The starting design is a nanobody that sits against the loops and strand residues of a peptidase inhibitor family I36 protein from Cellulomonas uda, mainly through CDR2 and CDR3. All structures and binding effects here are computed, not measured, and may be mistaken.

Target sequence: MPALALADSGDGKTACNVGEICFARDDATVRYQKHFWYGASHDNYYFWDTVENDPDGSELKNNADQVRNRDRTCDVKVIDDRGLLPDDVQTIPNNGVWTPLKDSVDNENDRHERVC

Starting design: EVQLVESGGGLVQAGGSLRLSCVASGITVRLNVMAWYRQPPGNERDWVATIDGDDIKYADSVKGRFTVSRDNAKNTLYLQMNSLEPEDTATYYCWDDNNLIWGQGTLVTVSS

Co-folded model of the target and the binder:
């Protein structure tokens, strides 16, 4: 199968590729995913159904259960932005495996940042 | 049915070595992304190492002391632990990232 440039975009339409930061909607499966190259606000992004290869319709913001950090060098900080309160954060190393989000950010995810 | 069975844990003195095994069934270890985690007493599970094809990654706390390998004929993942420290005391778990399955764990106790 030809290597398509779209897999490098971090758009989440297929597998979580090397270099991507990937979020999964559910804790028992990684069927519904959203992928990024870089940090991003989670506003206005939606999960993709990687089995049927079509949109899922579920919003990313406040709905992620797992993260897979395949960044080549950087940690990923997942952030629950709490306004005037200190943010809740979880930092995930580039371990290349799906990692459950902790209670403080599980289904509270507002954005993520790379930490290099 | 996927099963992961760890073994090789035990009591060892600081500076010692142990080799852990994770025997898999229902999957082919070489084809999956596999990892080792550990859970120190009273703490959460911590990532130790990942093997993904020929790519092996280690947590900073174990680099240079721990080595992941596999025996494809036995469908077994190994963790060689050298220069053990009391802080390495934990239950060690094998993880299959493709199926999101844990083994039952094997206890390693490192005494001073």
């Amino acid at each position: 199968m030809p290597a398509l440039a779209l897999a490098d975009s971090g758009d989440g339409k297929t597998a979580c590729n090397v270099g991507e930061i990937c979020f999964a909607r559910d804790d028992a499966t990684v069927r519904y995913q959203k992928h990024f190259w870089y940090g991003a606000s989670h506003d206005n992004y939606y999960f993709w159904d990687t089995v049927e290869n079509d949109p899922d319709g579920s919003e990313l913001k406040n709905n992620a259960d797992q993260v897979r950090n395949r960044d080549r060098t950087c940690d990923v900080k997942v952030i629950d932005d709490r306004g005037l309160l200190p943010d809740d954060v979880q930092t995930i190393p580039n371990n290349g495996v799906w990692t459950p989000l902790k209670d403080s950010v599980d289904n509270e995810n507002d954005r993520h940042e790379r930490v290099c | 049915e996927v099963q992961l069975v760890e073994s090789g844990g035990g009591l060892v003195q600081a500076g010692g070595s142990l080799r852990l095994s994770c025997v898999a069934s229902g999957i082919t270890v070489r084809l999956n992304v596999m990892a080792w985690y550990r859970q120190p007493p009273g703490n959460e599970r911590d990532w130790v190492a990942t093997i993904d094809g020929d790519d092996i990654k280690y947590a900073d706390s174990v680099k240079g002391r721990f080595t992941v390998s596999r025996d494809n004929a036995k469908n077994t993942l190994y963790l060689q632990m050298n220069s053990l420290e009391p802080e390495d005391t934990a239950t060690y778990y094998c993880w299959d990232d493709n199926n999101l399955i844990w083994g039952q764990g094997t206890l390693v106790t490192v005494s001073s």

Numbering is sequential along each chain and follows no antibody scheme. In the binder's CDR2, T50 hydrogen-bonds to the backbone of target N95 and rests on V97. Binder D52 forms a salt bridge with target R70, and binder K57 hydrogen-bonds to the target's N94 backbone. Framework residue W47 lies against target P93 and N95.

In CDR3, D97 forms a salt bridge with target R68, leans on target V97 and W98, and hydrogen-bonds to the W98 backbone. Binder W95 also meets target V97, while binder L100 covers target T29, V30 and W98. Every substitution below is in the binder, and the starting design is the first running best.

## Design 1: T50V

Q: How would you characterise the impact of T50V on the bound state?

A: It is predicted to be greatly destabilised. Valine still meets target V97 but has no hydroxyl to bond with the N95 backbone. The salt bridges to target R68 and R70 also vanish. New contacts, binder E44 with target K102 and binder W102 with target P100, do not appear to compensate.

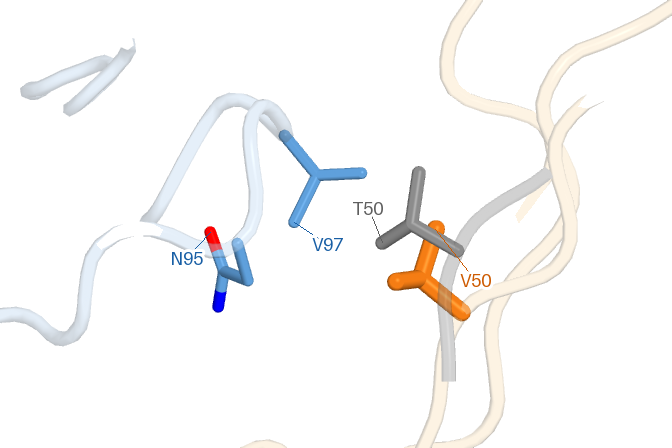
T50V beside target N95 and V97, with the old side chain gray, the new one orange and target residues blue. In every panel, a dashed line is a polar contact in that particular model; the discussion ignores those that don't recur across predictions.

## Design 2: T50N

Q: Does the T50N variant retain, exceed or fall short of the running best's binding?

A: It is predicted to fall far short, with no reliable bound arrangement. Asparagine can hydrogen-bond, but probably lacks the shape to engage target N95 and V97 together as threonine does.

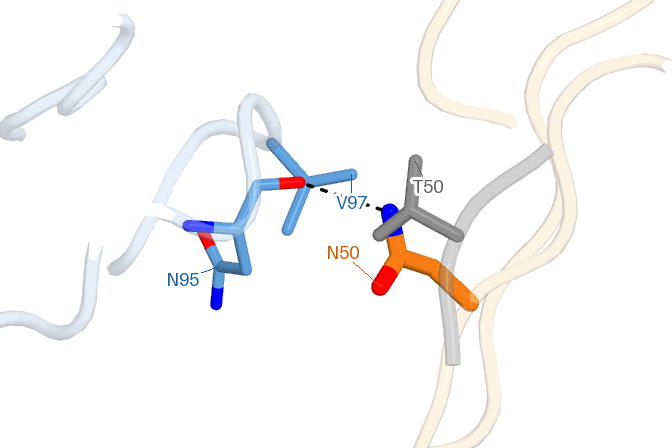
T50N with target N95 and V97.

## Design 3: K57D

Q: How would binding shift if the binder took on K57D?

A: It is expected to weaken sharply, and the binder's placement becomes uncertain. Lysine donates a hydrogen bond to the target's N94 backbone. Aspartate is shorter, cannot donate, and may be repelled by target D71.

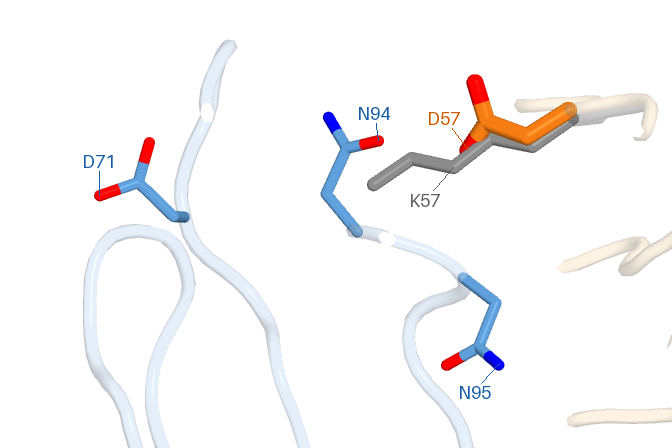
K57D near target D71, N94 and N95.

## Design 4: D52K

Q: Should I expect D52K to boost binding?

A: No, expect a steep decline. No dependable complex emerges, plausibly because a positive charge replaces the salt-bridge partner of target R70, which is itself positive.

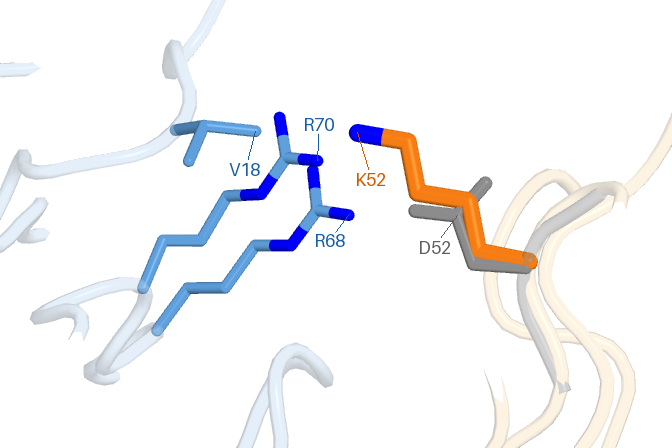
D52K overlaid on the earlier pose, with target V18, R68 and R70.

## Design 5: T50I

Q: I need a binder at least as good as the running best. Does T50I clear that bar?

A: No, its predicted binding falls far short, and its position is unresolved. Like valine, isoleucine lacks the hydroxyl that bonds to target N95, and its extra bulk may crowd the site.

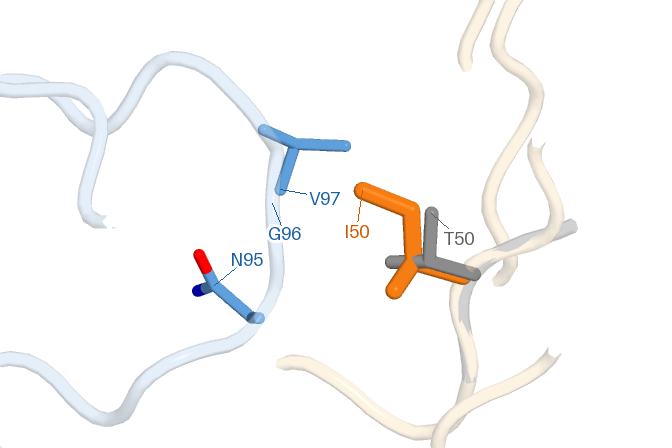
T50I overlaid on the earlier pose, with target N95, G96 and V97.

## Design 6: L100Q

Q: What does L100Q do to the bound state?

A: The modelled bound state is destabilised. Leucine lies against target T29, V30 and W98, whereas glutamine only grazes V30, Q66 and W98. It seems to give up nonpolar contact without gaining a hydrogen bond.

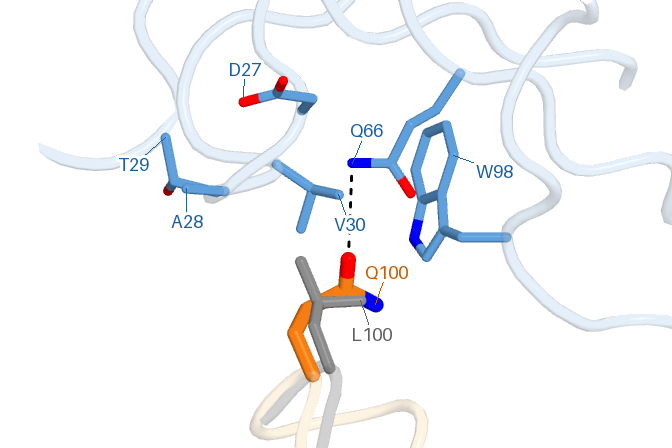
L100Q among target T29, V30, Q66 and W98.

## Design 7: D97K

Q: Does D97K retain, exceed or fall short of the running best's binding?

A: It falls far short in the prediction, which finds no convincing placement. Aspartate pairs with target R68 and bonds to the W98 backbone. Lysine would probably repel that arginine and fit poorly beside W98.

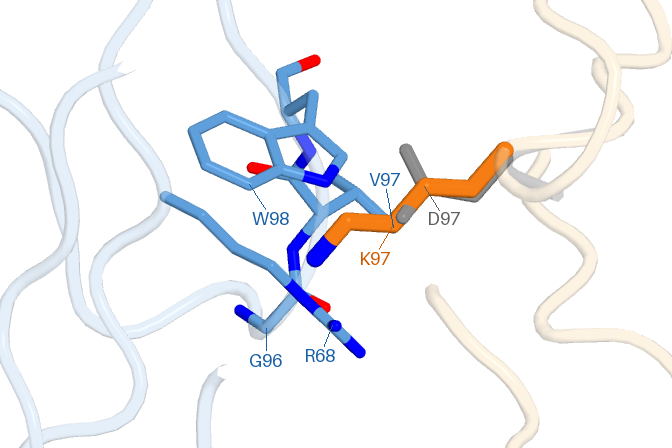
D97K overlaid on the earlier pose, with target R68, V97 and W98.

## Design 8: A35K

Q: How would binding shift with A35K?

A: It is predicted to weaken greatly. This CDR1 alanine only brushes target V97. The variant has no trustworthy pose to inspect, but a long, charged side chain may find neither room nor a partner there.

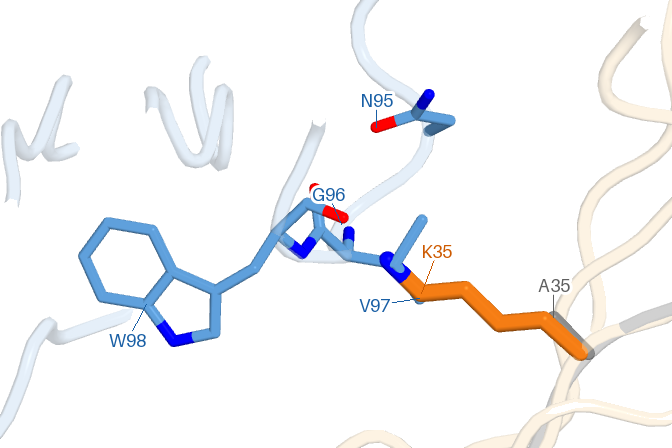
A35K overlaid on the earlier pose, with target N95, G96, V97 and W98.

## Design 9: D97R

Q: Should I expect a boost from D97R?

A: No, expect a large decline, with no settled binding mode. As with lysine, the likely cause is a long, positive side chain where aspartate pairs with target R68.

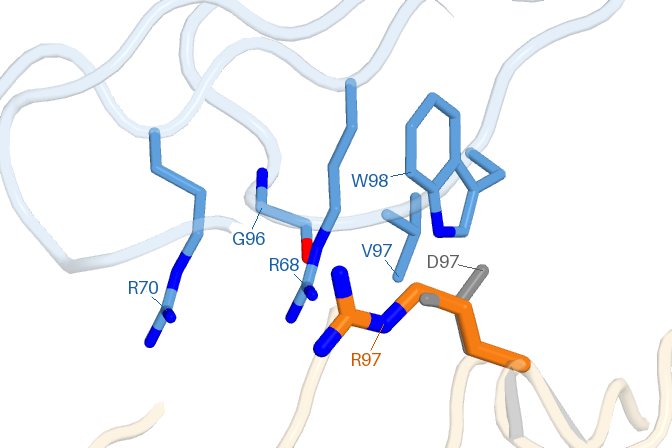
D97R overlaid on the earlier pose, with target R68, R70, V97 and W98.

## Design 10: V33I

Q: Is the V33I variant at least as good as the running best?

A: No, it is predicted to fall short. This CDR1 valine skims target R68, G96 and V97, and isoleucine still skims R68 and V97. Binder Y37 even gains a hydrogen bond to the target's W98 backbone, so the contacts do not explain the decline.

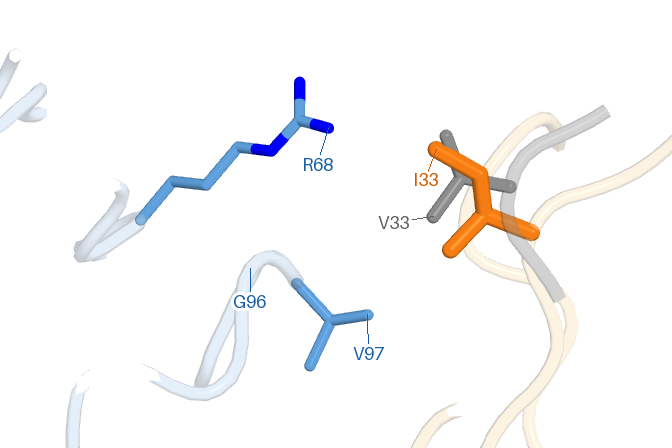
V33I beside target R68, G96 and V97.

## Design 11: D97Y

Q: How does D97Y affect the bound state?

A: The computed bound state is strongly destabilised and poorly defined. Tyrosine offers target R68 no negative charge, and its ring may be too large for the space beside target V97 and W98.

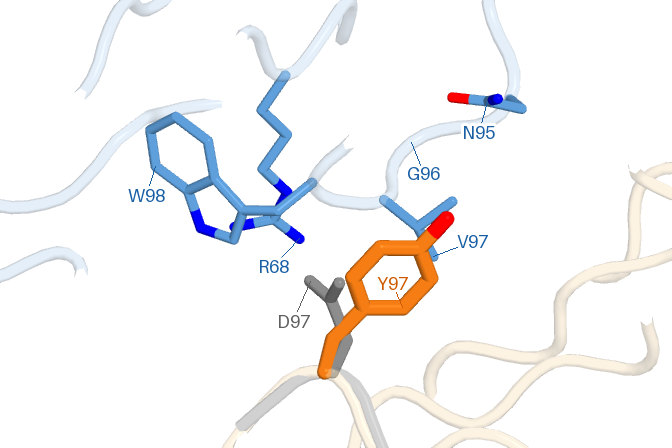
D97Y overlaid on the earlier pose, with target R68, V97 and W98.

## Design 12: D97I

Q: Does D97I match, exceed or trail the running best?

A: It trails far behind in predicted binding, and its placement is unreliable. Isoleucine's side chain can form neither the salt bridge to target R68 nor a hydrogen bond to W98, suggesting that nonpolar contact is not enough here.

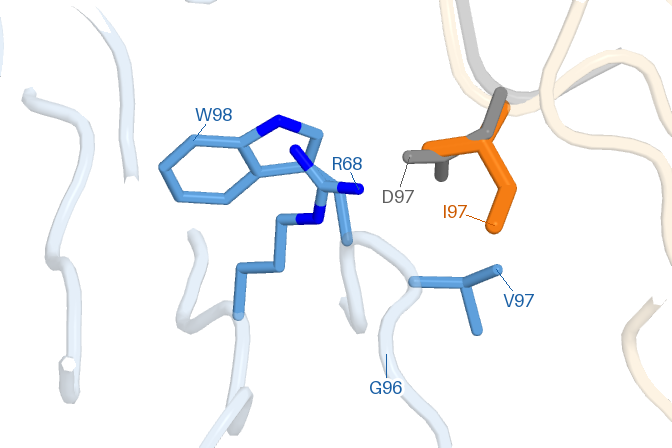
D97I overlaid on the earlier pose, with target R68, V97 and W98.

## Design 13: L100R

Q: How would binding shift if the binder took on L100R?

A: It is predicted to stay about the same. Arginine trades leucine's contact with target T29, V30 and W98 for hydrogen bonds to target Q66 and the D27 backbone. The exchange appears even, and the starting design remains the running best.

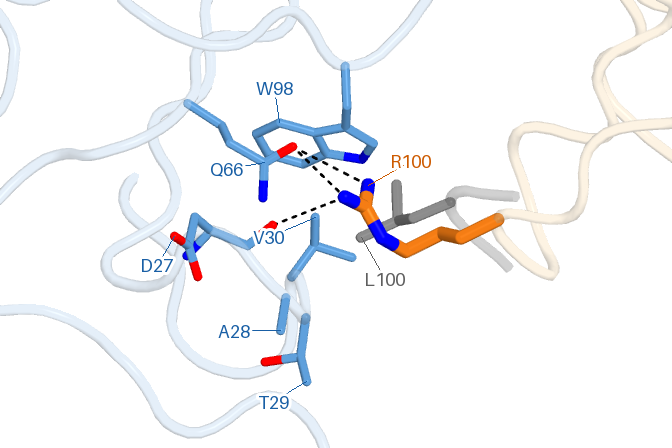
L100R among target D27, T29, V30, Q66 and W98.

## Design 14: D97T

Q: Should I expect D97T to strengthen binding?

A: No, expect a large drop. Threonine still touches target V97 and bonds to the W98 backbone, but loses the R68 salt bridge and the packing against W98. Binder Y37 gains contact with target V97, and binder W95 bonds to the target's W98 backbone. These gains apparently cannot replace aspartate's charge and fit.

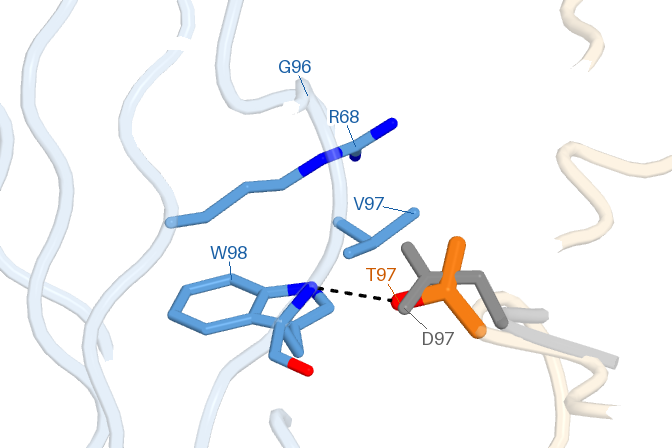
D97T beside target R68, V97 and W98.

## Design 15: K57R

Q: I need to at least match the running best. Does K57R clear that bar?

A: Yes, it is predicted to surpass it, and becomes the running best. Arginine keeps the hydrogen bond to the target's N94 backbone, adds others to the backbone of N69, R70 and D71, and lies against R70 and N95. Its broad guanidinium group donates in several directions, which probably suits these backbone oxygens better than lysine's compact tip.

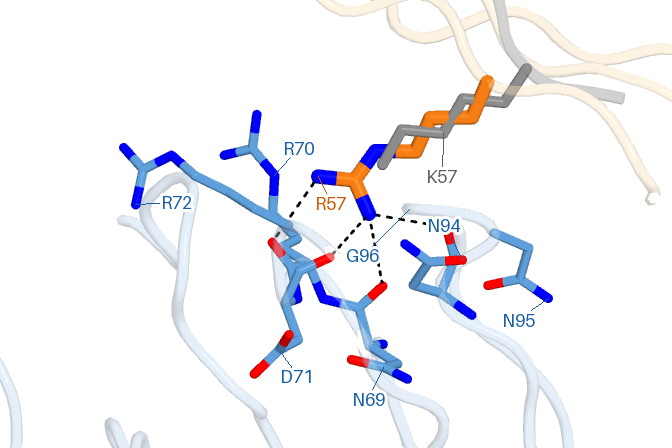
K57R among target N69, R70, D71, N94 and N95.

## Design 16: D97A

Q: With K57R in place, how would you characterise the impact of D97A?

A: The bound state is predicted to be severely destabilised, with no clear pose. Alanine is unlikely to crowd anything, so the loss points to the missing carboxylate and its interactions with target R68 and W98.

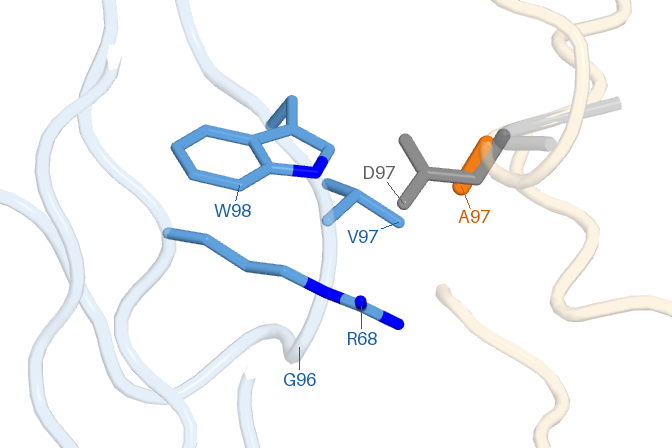
D97A beside target R68, V97 and W98.

## Design 17: L100R with K57R

Q: Does adding L100R to the K57R design retain, exceed or fall short of its binding?

A: It roughly retains the predicted binding and is not carried forward. Leucine here rests on target W98, while arginine again bonds to target Q66 and the D27 backbone. Binder D97 loses its salt bridge with target R68, so either the new bonds compensate or that bridge is only part of the aspartate's value.

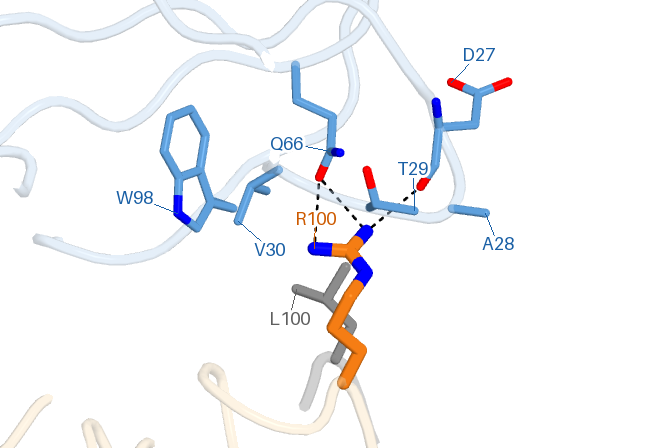
L100R near target D27, Q66 and W98.

## Design 18: V33A

Q: How would binding shift if the K57R design took on V33A?

A: It is predicted to strengthen, making this the running best. Valine lightly touches target R68, G96 and V97, and alanine only grazes R68. The gains lie elsewhere, as binder D55 meets target V18 and binder R57 meets target G96. Since the larger isoleucine fares worse, a smaller residue may let CDR2 settle closer.

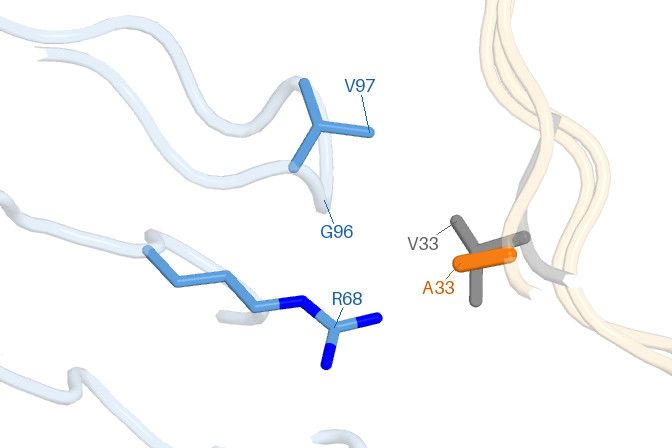
V33A beside target R68, G96 and V97.

## What this target wants

The best design overall is V33A/K57R, with a confidently modelled interface and far better predicted binding than the starting design.

Final sequence: EVQLVESGGGLVQAGGSLRLSCVASGITVRLNAMAWYRQPPGNERDWVATIDGDDIRYADSVKGRFTVSRDNAKNTLYLQMNSLEPEDTATYYCWDDNNLIWGQGTLVTVSS

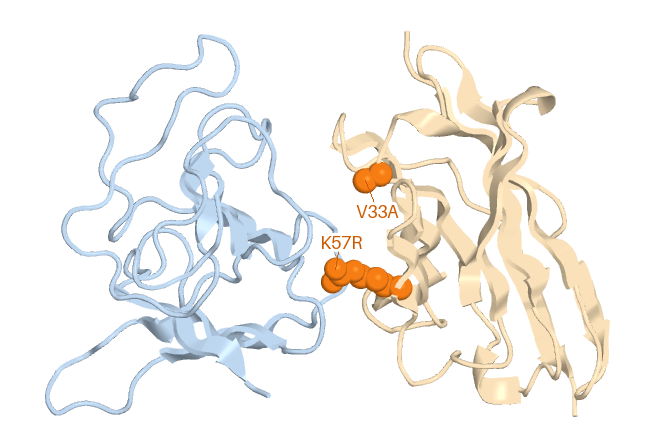
The final complex, with the target pale blue, the binder pale orange and the V33A/K57R side chains as orange spheres.

The predictions favor acidic binder residues facing the target's arginines. In the final complex, binder D52 pairs with target R68 and R70, binder D55 with R70, and binder D97 with R68. That last aspartate also fits against target V97 and W98 and bonds to the W98 backbone, and none of the replacements tried comes close.

They also favor side chains that hydrogen-bond to the target's backbone. Threonine suits binder position 50, opposite target N95, and arginine suits position 57, where it reaches the backbone of target R70, D71 and N94 despite R70's like charge. Binder W47 adds contact with target N95, though it is never varied. Binder position 33 does best with a small alanine, while position 100 accepts either leucine's packing or arginine's hydrogen bonds.

In the binder, the predictions argue against reversing the charge at 52, 57 or 97, putting a neutral residue at 97, or swapping T50 for valine, isoleucine or asparagine. They likewise disfavor extra bulk at 33, lysine at 35 and glutamine at 100.